Interviewer: This site on a bacterial DUF5615 domain-containing protein mixes exposed hydrophobic side chains with acidic ones. An antibody has to cover the former without leaving the latter stripped of water and short of hydrogen bonds.

The target sequence is: MFKHKILADENIDYLIIKRLKQAGFDVISIAEEYRSISDKEILEISLQFNAVLLTEDSDFGEWIFSHRKKAVSVIFLRYNKTDINSIIDTLISVLKKYEASLINKFIVITTKKIRIRDIP

The starting antibody Fv is: VH: QVQLQESGPGLVKPSETLSLTCTVSGFSIRGYFWHWVRQAPGKGLEWLGVILSTGSSMYNTPFTSRLTISVDTSKNQFSLKLSSVTAADTAVYYCARSLLVIIDHWGQGTLVTVSS VL: EIVLTQSPDFQSVTPKEKVTITCRASQSVDDNLHWYQQKPDQSPKLLIKHASELESGIPSRFSGSGSGTDFTLTINSLEAEDAATYYCQQSRNMPFTFGQGTKLEIK

Folding the sequences together gives this model.
């Protein structure tokens, strides 16, 4: 079982959060917890809880990578909304398969590919 | 006006479960981190753990097998259960709030004595 | 776990004198170091956040300095009501940890 917390930023579709919780993952949902919160505050929560940050926001993902935030673990989802069930199935599969290997990585998940990178 | 108030039995027998509730008044429990911290007589402060209103929690390592922190948003409360207590668990127990990492509000504290 | 070591453990001080309390972290906490005052039979009270930021409502005779591993709390003109135990606390990583405390008494 994946033992780290997953921190879903406010842009993550609620269906993804619901399916992750149903699959037994420990999810902190920013949308459920906060009315308004900055990207820096989201990052602080992620670091404090040693969580994997889950985001669909390409600007936030690029900022983490380009500013070399090496302590961060990030999964960036890229999908069309019509593919939401497929991306959920892929995400759950990745979490179960890779577990600790996802820590301190920048991971891009699409419906067809998984790309894992070290943050420079 | 923000108030945190601990409640629960002040005397617990060894091997039993210590159970405390923190009641939050003056604002919603959502959007903050909720902590338990204890202080043995004549000793310093020891952080026990934290919970968010959605139920996600983190415990200090020595307590992971005995400690449960829970939240009841409908009552604006969060709780502590510490199982298998010994005399070493005798302490003043504080509930506390942080926005993120800065603990800015503390309850008045409640003494729990573990004794036969 | 990040260990915080305060010095001194205890100090007896004459009113109006300057008091300095130090806190040393076992590894860098950047500016994630906070100071609390605990008077007898009371809960802790936040004094200084982020090493040097005075909390609202705290008298200006209190100040904090430092970063990384070495931090100082200063009381520039001790008042009788400042008799208390003072704790540093780090929030760089959970679990949050506290120093062992410094007890100040009035001569």
């Amino acid at each position: 079982m994946f033992k780290h917390k997953i921190l879903a930023d406010e842009n993550i579709d609620y269906l993804i959060i619901k399916r992750l919780k149903q699959a037994g993952f420990d999810v902190i949902s920013i949308a459920e917890e906060y009315r308004s919160i900055s990207d820096k505050e989201i990052l602080e929560i992620s670091l404090q809880f040693n969580a994997v940050l889950l985001t669909e926001d390409s600007d936030f993902g690029e900022w983490i990578f380009s500013h070399r935030k090496k302590a961060v673990s990030v999964i960036f989802l890229r999908y069309n909304k019509t593919d939401i069930n497929s991306i959920i199935d892929t995400l759950i599969s990745v979490l179960k398969k890779y577990e600790a290997s996802l820590i301190n990585k920048f991971i891009v998940i699409t419906t067809k590919k998984i790309r894992i990178r070290d943050i420079p | 006006q923000v108030q945190l108030q601990e409640s629960g039995p002040g005397l617990v027998k060894p091997s039993e479960t210590l159970s405390l509730t923190c009641t939050v008044s003056g604002f919603s429990i959502r959007g903050y981190f909720w902590h338990w911290v204890r202080q043995a007589p004549g000793k310093g402060l020891e952080w026990l753990g934290v919970i968010l209103s959605t139920g996600s929690s983190m415990y200090n390592t020595p307590f992971t097998s005995r400690l449960t922190i829970s939240v009841d948003t409908s009552k604006n409360q969060f709780s502590l259960k510490l199982s298998s207590v010994t005399a070493a668990d005798t302490a003043v127990y504080y509930c506390a709030r942080s926005l993120l990492v800065i603990i800015d509000h503390w309850g008045q504290g409640t003494l729990v004595t573990v004794s036969s | 776990e990040i260990v915080l070591t305060q010095s001194p453990d205890f100090q007896s001080v004459t009113p109006k004198e300057k008091v300095t309390i130090t806190c040393r972290a076992s590894q860098s906490v950047d500016d994630n170091l906070h100071w609390y005052q605990q008077k007898p039979d009371q809960s802790p009270k936040l004094l200084i956040k982020h090493a040097s930021e005075l909390e609202s409502g705290i008298p200006s005779r209190f100040s904090g300095s430092g970063s990384g591993t070495d931090f100082t709390l200063t009381i520039n003109s001790l008042e009788a009501e400042d008799a208390a135990t003072y704790y540093c606390q780090q929030s760089r990583n959970m679990p949050f940890t506290f120093g062992q405390g410094t007890k100040l008494e009035i001569k």

Designer: Structures and binding changes alike come from computer prediction, not laboratory measurement. Antibody residues carry HC for heavy chain or LC for light chain, numbered sequentially along each. Unprefixed residues are the target's.

Interviewer: The first trial combines HC Y32F, HC S57R and LC S91T. What happens?

Designer: Predicted affinity decreases, so the starting design remains the current lead. There, HC Y32 grazes target E33, while the backbones of HC S57 and LC S91 hydrogen-bond to target K5 and Q48, respectively. The variant cannot be placed reliably, so its contacts offer no explanation.

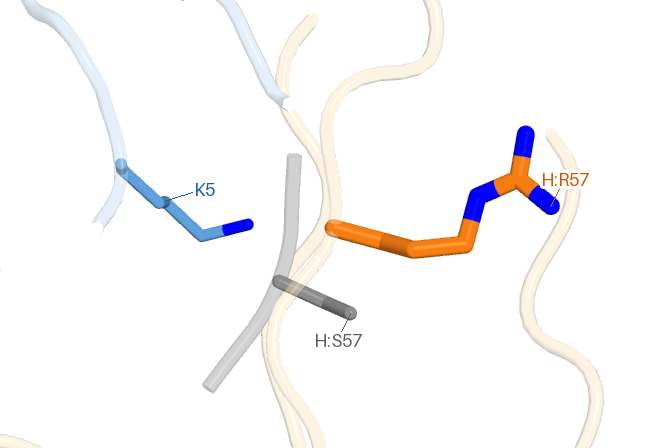
HC S57R is shown near target K5, with the old side chain gray, the new one orange and the target blue. Here and below, any dashes link polar atoms that lie close in one sampled model; the text follows the consensus of the predictions, so the two can differ.

Interviewer: What about HC V101S, in CDR-H3?

Designer: Predicted affinity increases greatly, and this becomes the current lead. Valine rests against target E44 and Q48, whereas serine hydrogen-bonds to E44. A small hydroxyl probably suits this polar stretch of helix better than a branched hydrocarbon. Other contacts shift too: HC T54 gains hydrogen bonds to target E33, while HC S56 loses its bond to D26.

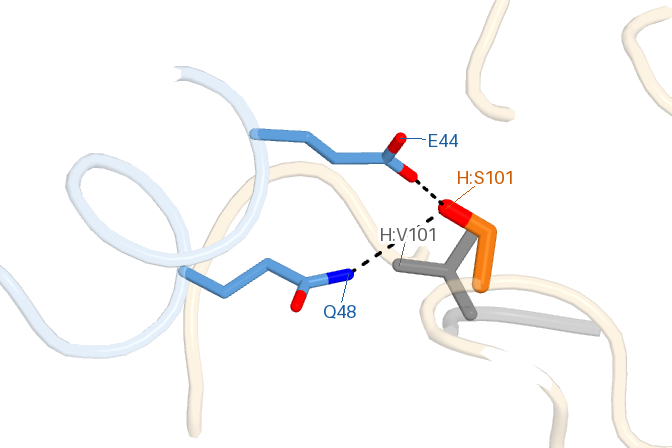
HC V101S is shown with target E44 and Q48.

Interviewer: How do HC G31S, HC S57T and LC R92E fare?

Designer: They bring a large decrease in predicted affinity. In the current lead, HC G31 skims target E33 and Y34, the HC S57 backbone bonds to K5, and LC R92 lies against L47. Losing glycine's flexibility or reversing a charge could matter, but there is no dependable structure to judge from.

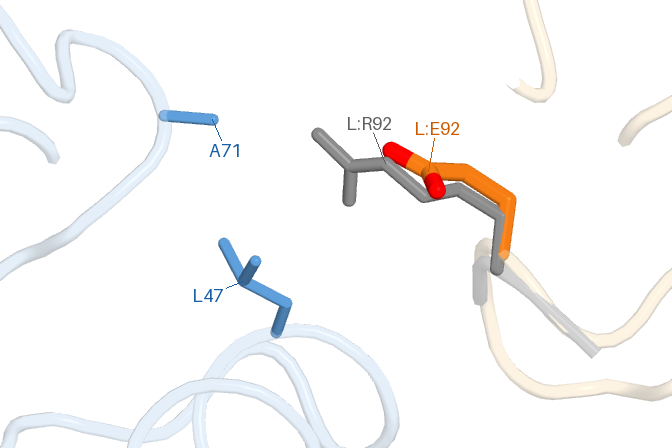
LC R92E is overlaid on the earlier design's pose beside target L47 and A71.

Interviewer: And HC L52I, HC L100I and LC R92E?

Designer: Predicted affinity decreases sharply. Both isoleucines keep the leucines' partners, and LC E92 trades contact with target L47 for a salt bridge to K70. Nearby in CDR-L3, however, LC N93 loses its hydrogen bond to L47, and LC M94 loses its backbone bond to Q48 and its contact with F49. The salt bridge may come at the expense of the loop's fit.

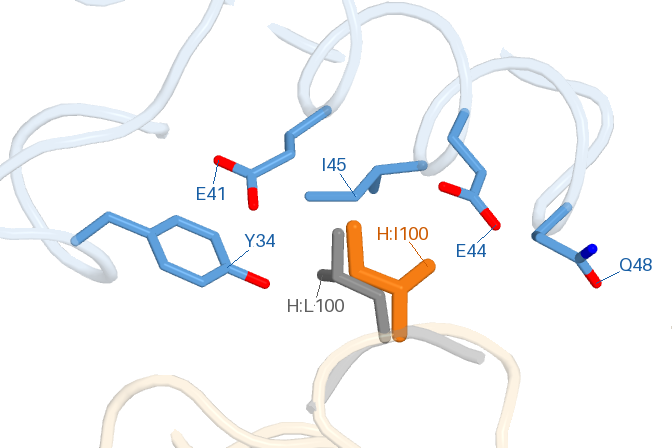
HC L100I appears among target Y34, E41, E44, I45 and Q48.

Interviewer: What follows from HC G31Y, HC S101H and LC N93L?

Designer: A steep decrease in predicted affinity. The mutations put a ring in place of glycine near target E33, enlarge the serine that bonds to E44, and remove the amide that bonds to the L47 backbone. Crowding is plausible, though the variant's placement is too uncertain to confirm it.

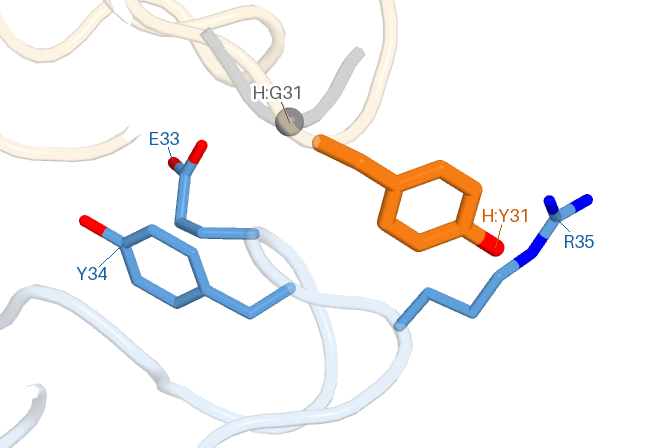
HC G31Y is drawn with target E33, Y34 and R35.

Interviewer: Suppose CDR-H2 takes HC L52K, HC S56Y and HC M58W.

Designer: Predicted affinity decreases greatly, and no trustworthy arrangement emerges. In the current lead, HC L52 and HC M58 both touch target F49, while HC S56 sits lightly by K5, D26 and I28. A charge and two large rings may fit poorly around that hydrophobic patch.

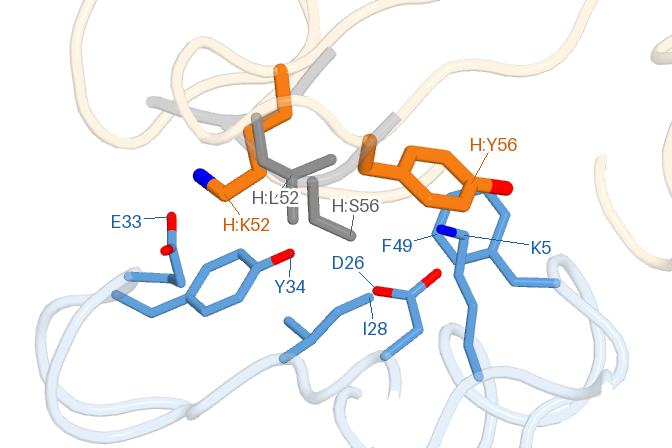
HC S56Y and HC L52K are shown with target K5, D26, I28, E33, Y34 and F49.

Interviewer: What do HC S57T and HC M58D do together?

Designer: They decrease predicted affinity. Threonine preserves the backbone bond to target K5. Aspartate touches K5 and F49, but a carboxylate is probably a poorer neighbour for that aromatic ring than methionine. Hydrogen bonds from HC R30 to the target E32 backbone and from the HC S53 backbone to E33 also disappear.

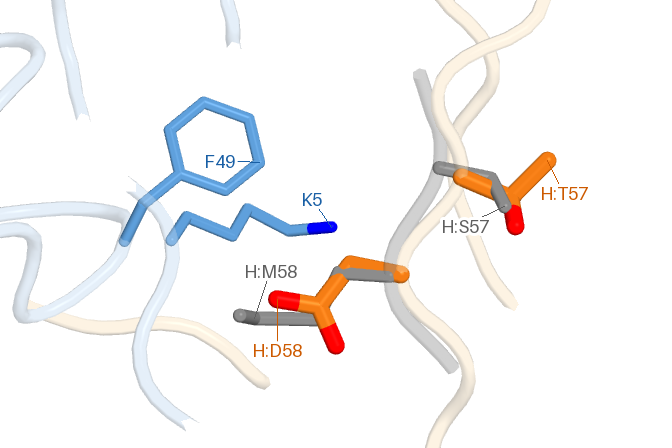
HC M58D and HC S57T appear beside target K5 and F49.

Interviewer: And HC T54N paired with HC M58D?

Designer: Here too, predicted affinity decreases. Asparagine bonds to the target V27 backbone but gives up threonine's hydrogen bonds to E33, and aspartate hardly reaches F49. HC S53 again loses its backbone bond to E33. The two trials cast suspicion on HC M58D without isolating it.

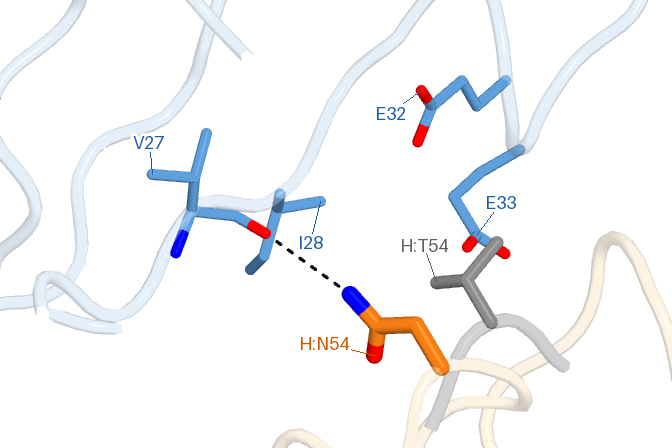
HC T54N is shown with target V27, I28, E32 and E33.

Interviewer: How about HC T54A, HC S57T and LC N93I?

Designer: Predicted affinity increases, and all three join HC V101S in the current lead. HC A54 keeps the backbone bond to target E33 while shedding threonine's side-chain contacts, and HC T57 still bonds to K5. LC I93 loses asparagine's bond to L47. A new backbone-to-backbone bond between HC G31 and target E33 may reflect better seating, but the contacts explain the gain only partly.

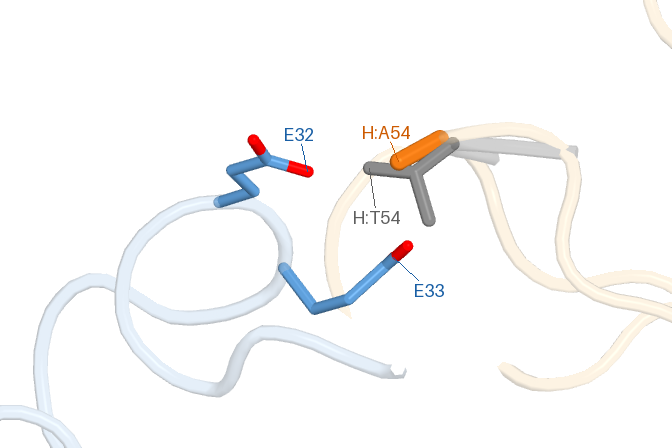
HC T54A is drawn beside target E32 and E33.

Interviewer: What comes of HC F33L, HC S56T and LC N32Q?

Designer: Predicted affinity decreases. HC T56 adds contact with target K5 to that with I28, and LC Q32 hydrogen-bonds to E44, which asparagine only brushes. In CDR-H1, though, HC L33 touches Y34 and F49, where phenylalanine spans I45 and F49. Losing the ring's coverage may outweigh the additions.

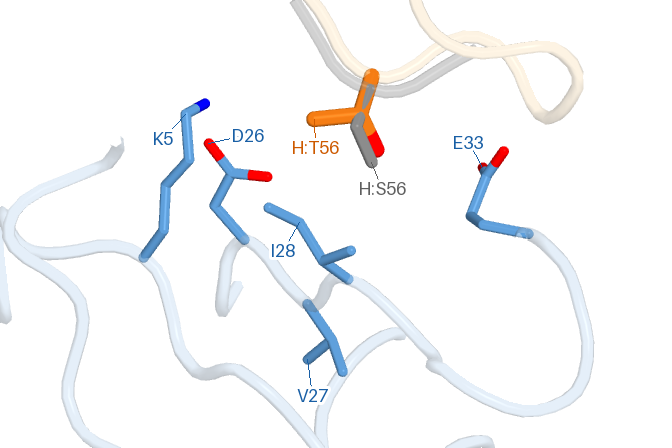
HC S56T appears with target K5, D26, V27, I28 and E33.

Interviewer: And HC S56R alone?

Designer: The decrease in predicted affinity is large. Serine lies against target I28, and the arginine variant has no reliable placement. Although target D26 offers a negative charge nearby, this spot may lack room for so long a side chain.

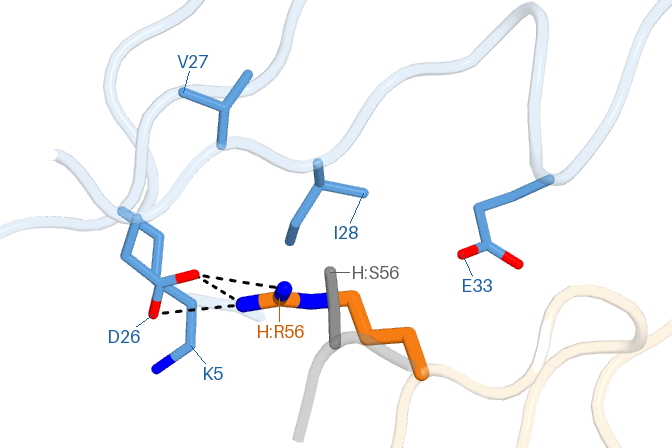
HC S56R is shown among target K5, D26, V27, I28 and E33.

Interviewer: In CDR-H3, what about HC L99Y with HC L100I?

Designer: Predicted affinity increases, so both enter the current lead. HC L99 only grazes target Y34, whereas tyrosine lies against E41 and hydrogen-bonds to it. HC I100 retains leucine's contacts with E41, E44 and I45. Tyrosine can cover a glutamate's carbon chain while satisfying its carboxylate, a plausible benefit, though neither mutation is tested alone.

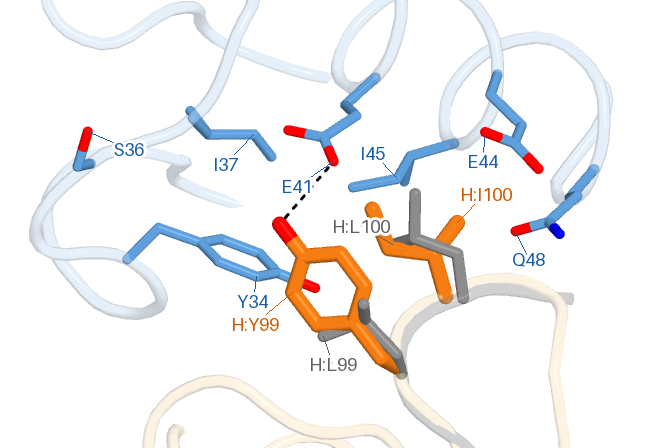
HC L100I and HC L99Y are drawn with target residues including Y34, E41, E44 and I45.

Interviewer: What does LC M94L do in CDR-L3?

Designer: Predicted affinity is essentially unchanged, and the current lead keeps methionine. Both residues contact target Q48 and F49 and make the same backbone bond to Q48, so either hydrophobic side chain appears adequate.

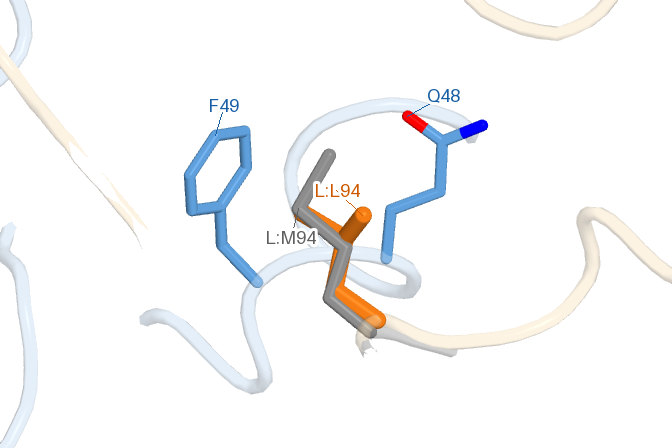
LC M94L is shown beside target Q48 and F49.

Interviewer: How do HC R30S, HC F33L and HC A54S fare?

Designer: They decrease predicted affinity. HC R30 hydrogen-bonds to the target backbone at A31 and E32, but the shorter serine finds no lasting contact. HC L33 again swaps I45 for Y34, and HC Y99 loses E41. HC S54 adds a hydrogen bond to E33, apparently too little to compensate.

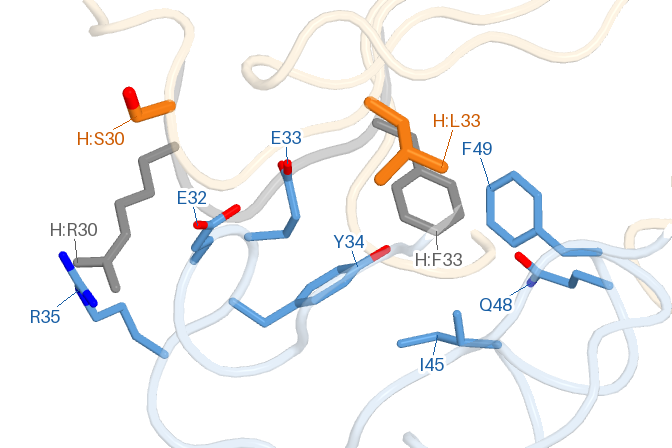
HC R30S and HC F33L appear with target residues including E32, Y34, I45 and F49.

Interviewer: And LC R92M?

Designer: Predicted affinity holds about steady, so arginine stays. Methionine only skims target L47 and Q48, where arginine rests on L47. That suggests neither this packing nor the positive charge is essential.

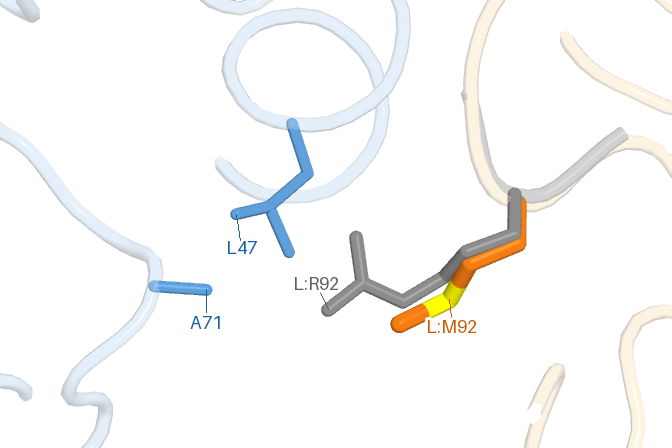
LC R92M is drawn near target L47 and A71.

Interviewer: What happens with HC A54S, HC Y99N and HC I100L?

Designer: Predicted affinity decreases sharply. HC N99 lacks tyrosine's hold on target E41, and HC L100 exchanges E44 for Y34. HC S54 adds a bond to E33, but HC S53 loses its backbone bond there, and HC S101 loses a bond it makes to Q48 in the current lead. A loosened CDR-H3 is one reasonable reading.

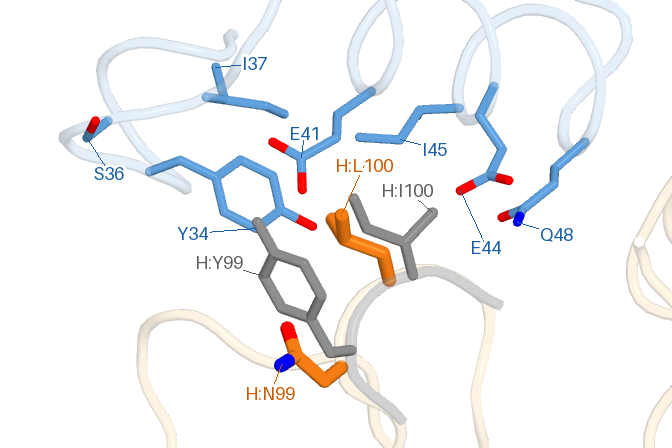
HC I100L and HC Y99N are shown with target residues including Y34, E41, E44 and Q48.

Interviewer: What about HC F33D, HC A54Y and HC M58Y?

Designer: Predicted affinity decreases. HC D33 hydrogen-bonds to target Y34, but abandons I45 and F49 and brings negative charge close to E33, both probably costly. HC Y54 adds packing against E32 and E33, and HC Y58 still touches F49. Meanwhile, HC R30 and HC Y99 lose their hydrogen bonds to the target.

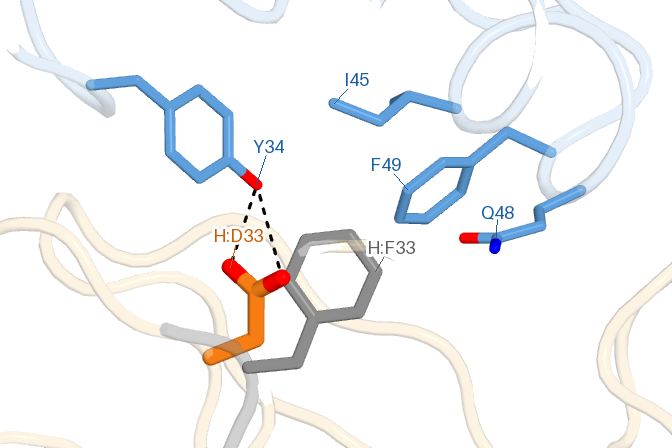
HC F33D appears with target Y34, I45, Q48 and F49.

Interviewer: Which design comes out best overall?

Designer: The one carrying HC T54A, HC S57T, HC L99Y, HC L100I, HC V101S and LC N93I. Its predicted affinity is far above that of the start, and its interface is modelled with confidence.

Its sequence is: VH: QVQLQESGPGLVKPSETLSLTCTVSGFSIRGYFWHWVRQAPGKGLEWLGVILSAGSTMYNTPFTSRLTISVDTSKNQFSLKLSSVTAADTAVYYCARSYISIIDHWGQGTLVTVSS VL: EIVLTQSPDFQSVTPKEKVTITCRASQSVDDNLHWYQQKPDQSPKLLIKHASELESGIPSRFSGSGSGTDFTLTINSLEAEDAATYYCQQSRIMPFTFGQGTKLEIK

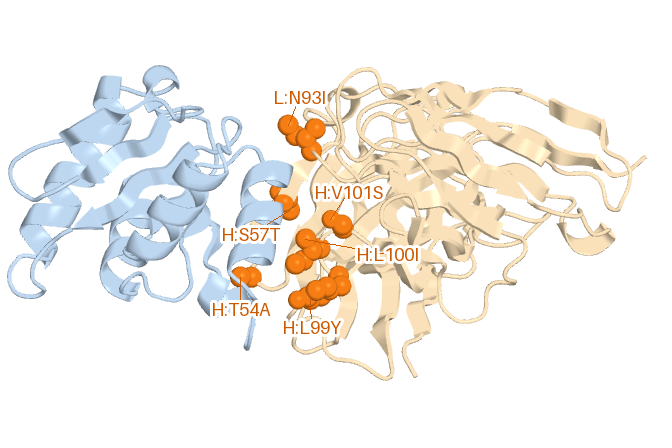
The whole final complex shows the target in pale blue and the binder in pale orange, with side chains that differ from the start as orange spheres.

Interviewer: So what does this target want from a binder?

Designer: The predictions favor hydroxyl groups facing the acidic helix, with hydrophobic packing alongside. Serine at HC 101, bonding to target E44 and Q48, has the clearest support. Tyrosine at HC 99, meeting E41, and isoleucine at HC 100, covering I45, are supported as a pair.

Around target F49, they favor nonpolar side chains: HC F33, HC L52, HC M58, and methionine or leucine at LC 94. HC R30 reaches the target backbone, while the small HC G31, HC S53 and HC A54 hydrogen-bond to E33. The backbones of HC T57 and CDR-L3 hold target K5 and Q48, respectively.

They disfavor arginine at HC 56, where serine fits against target I28. With less certainty, because the mutations come in groups, they also disfavor losing the ring at HC 33, shortening HC R30 or HC Y99, and placing acids at HC 33, HC 58 or LC 92. An added hydrogen bond or salt bridge is not enough to expect higher affinity when established contacts give way around it.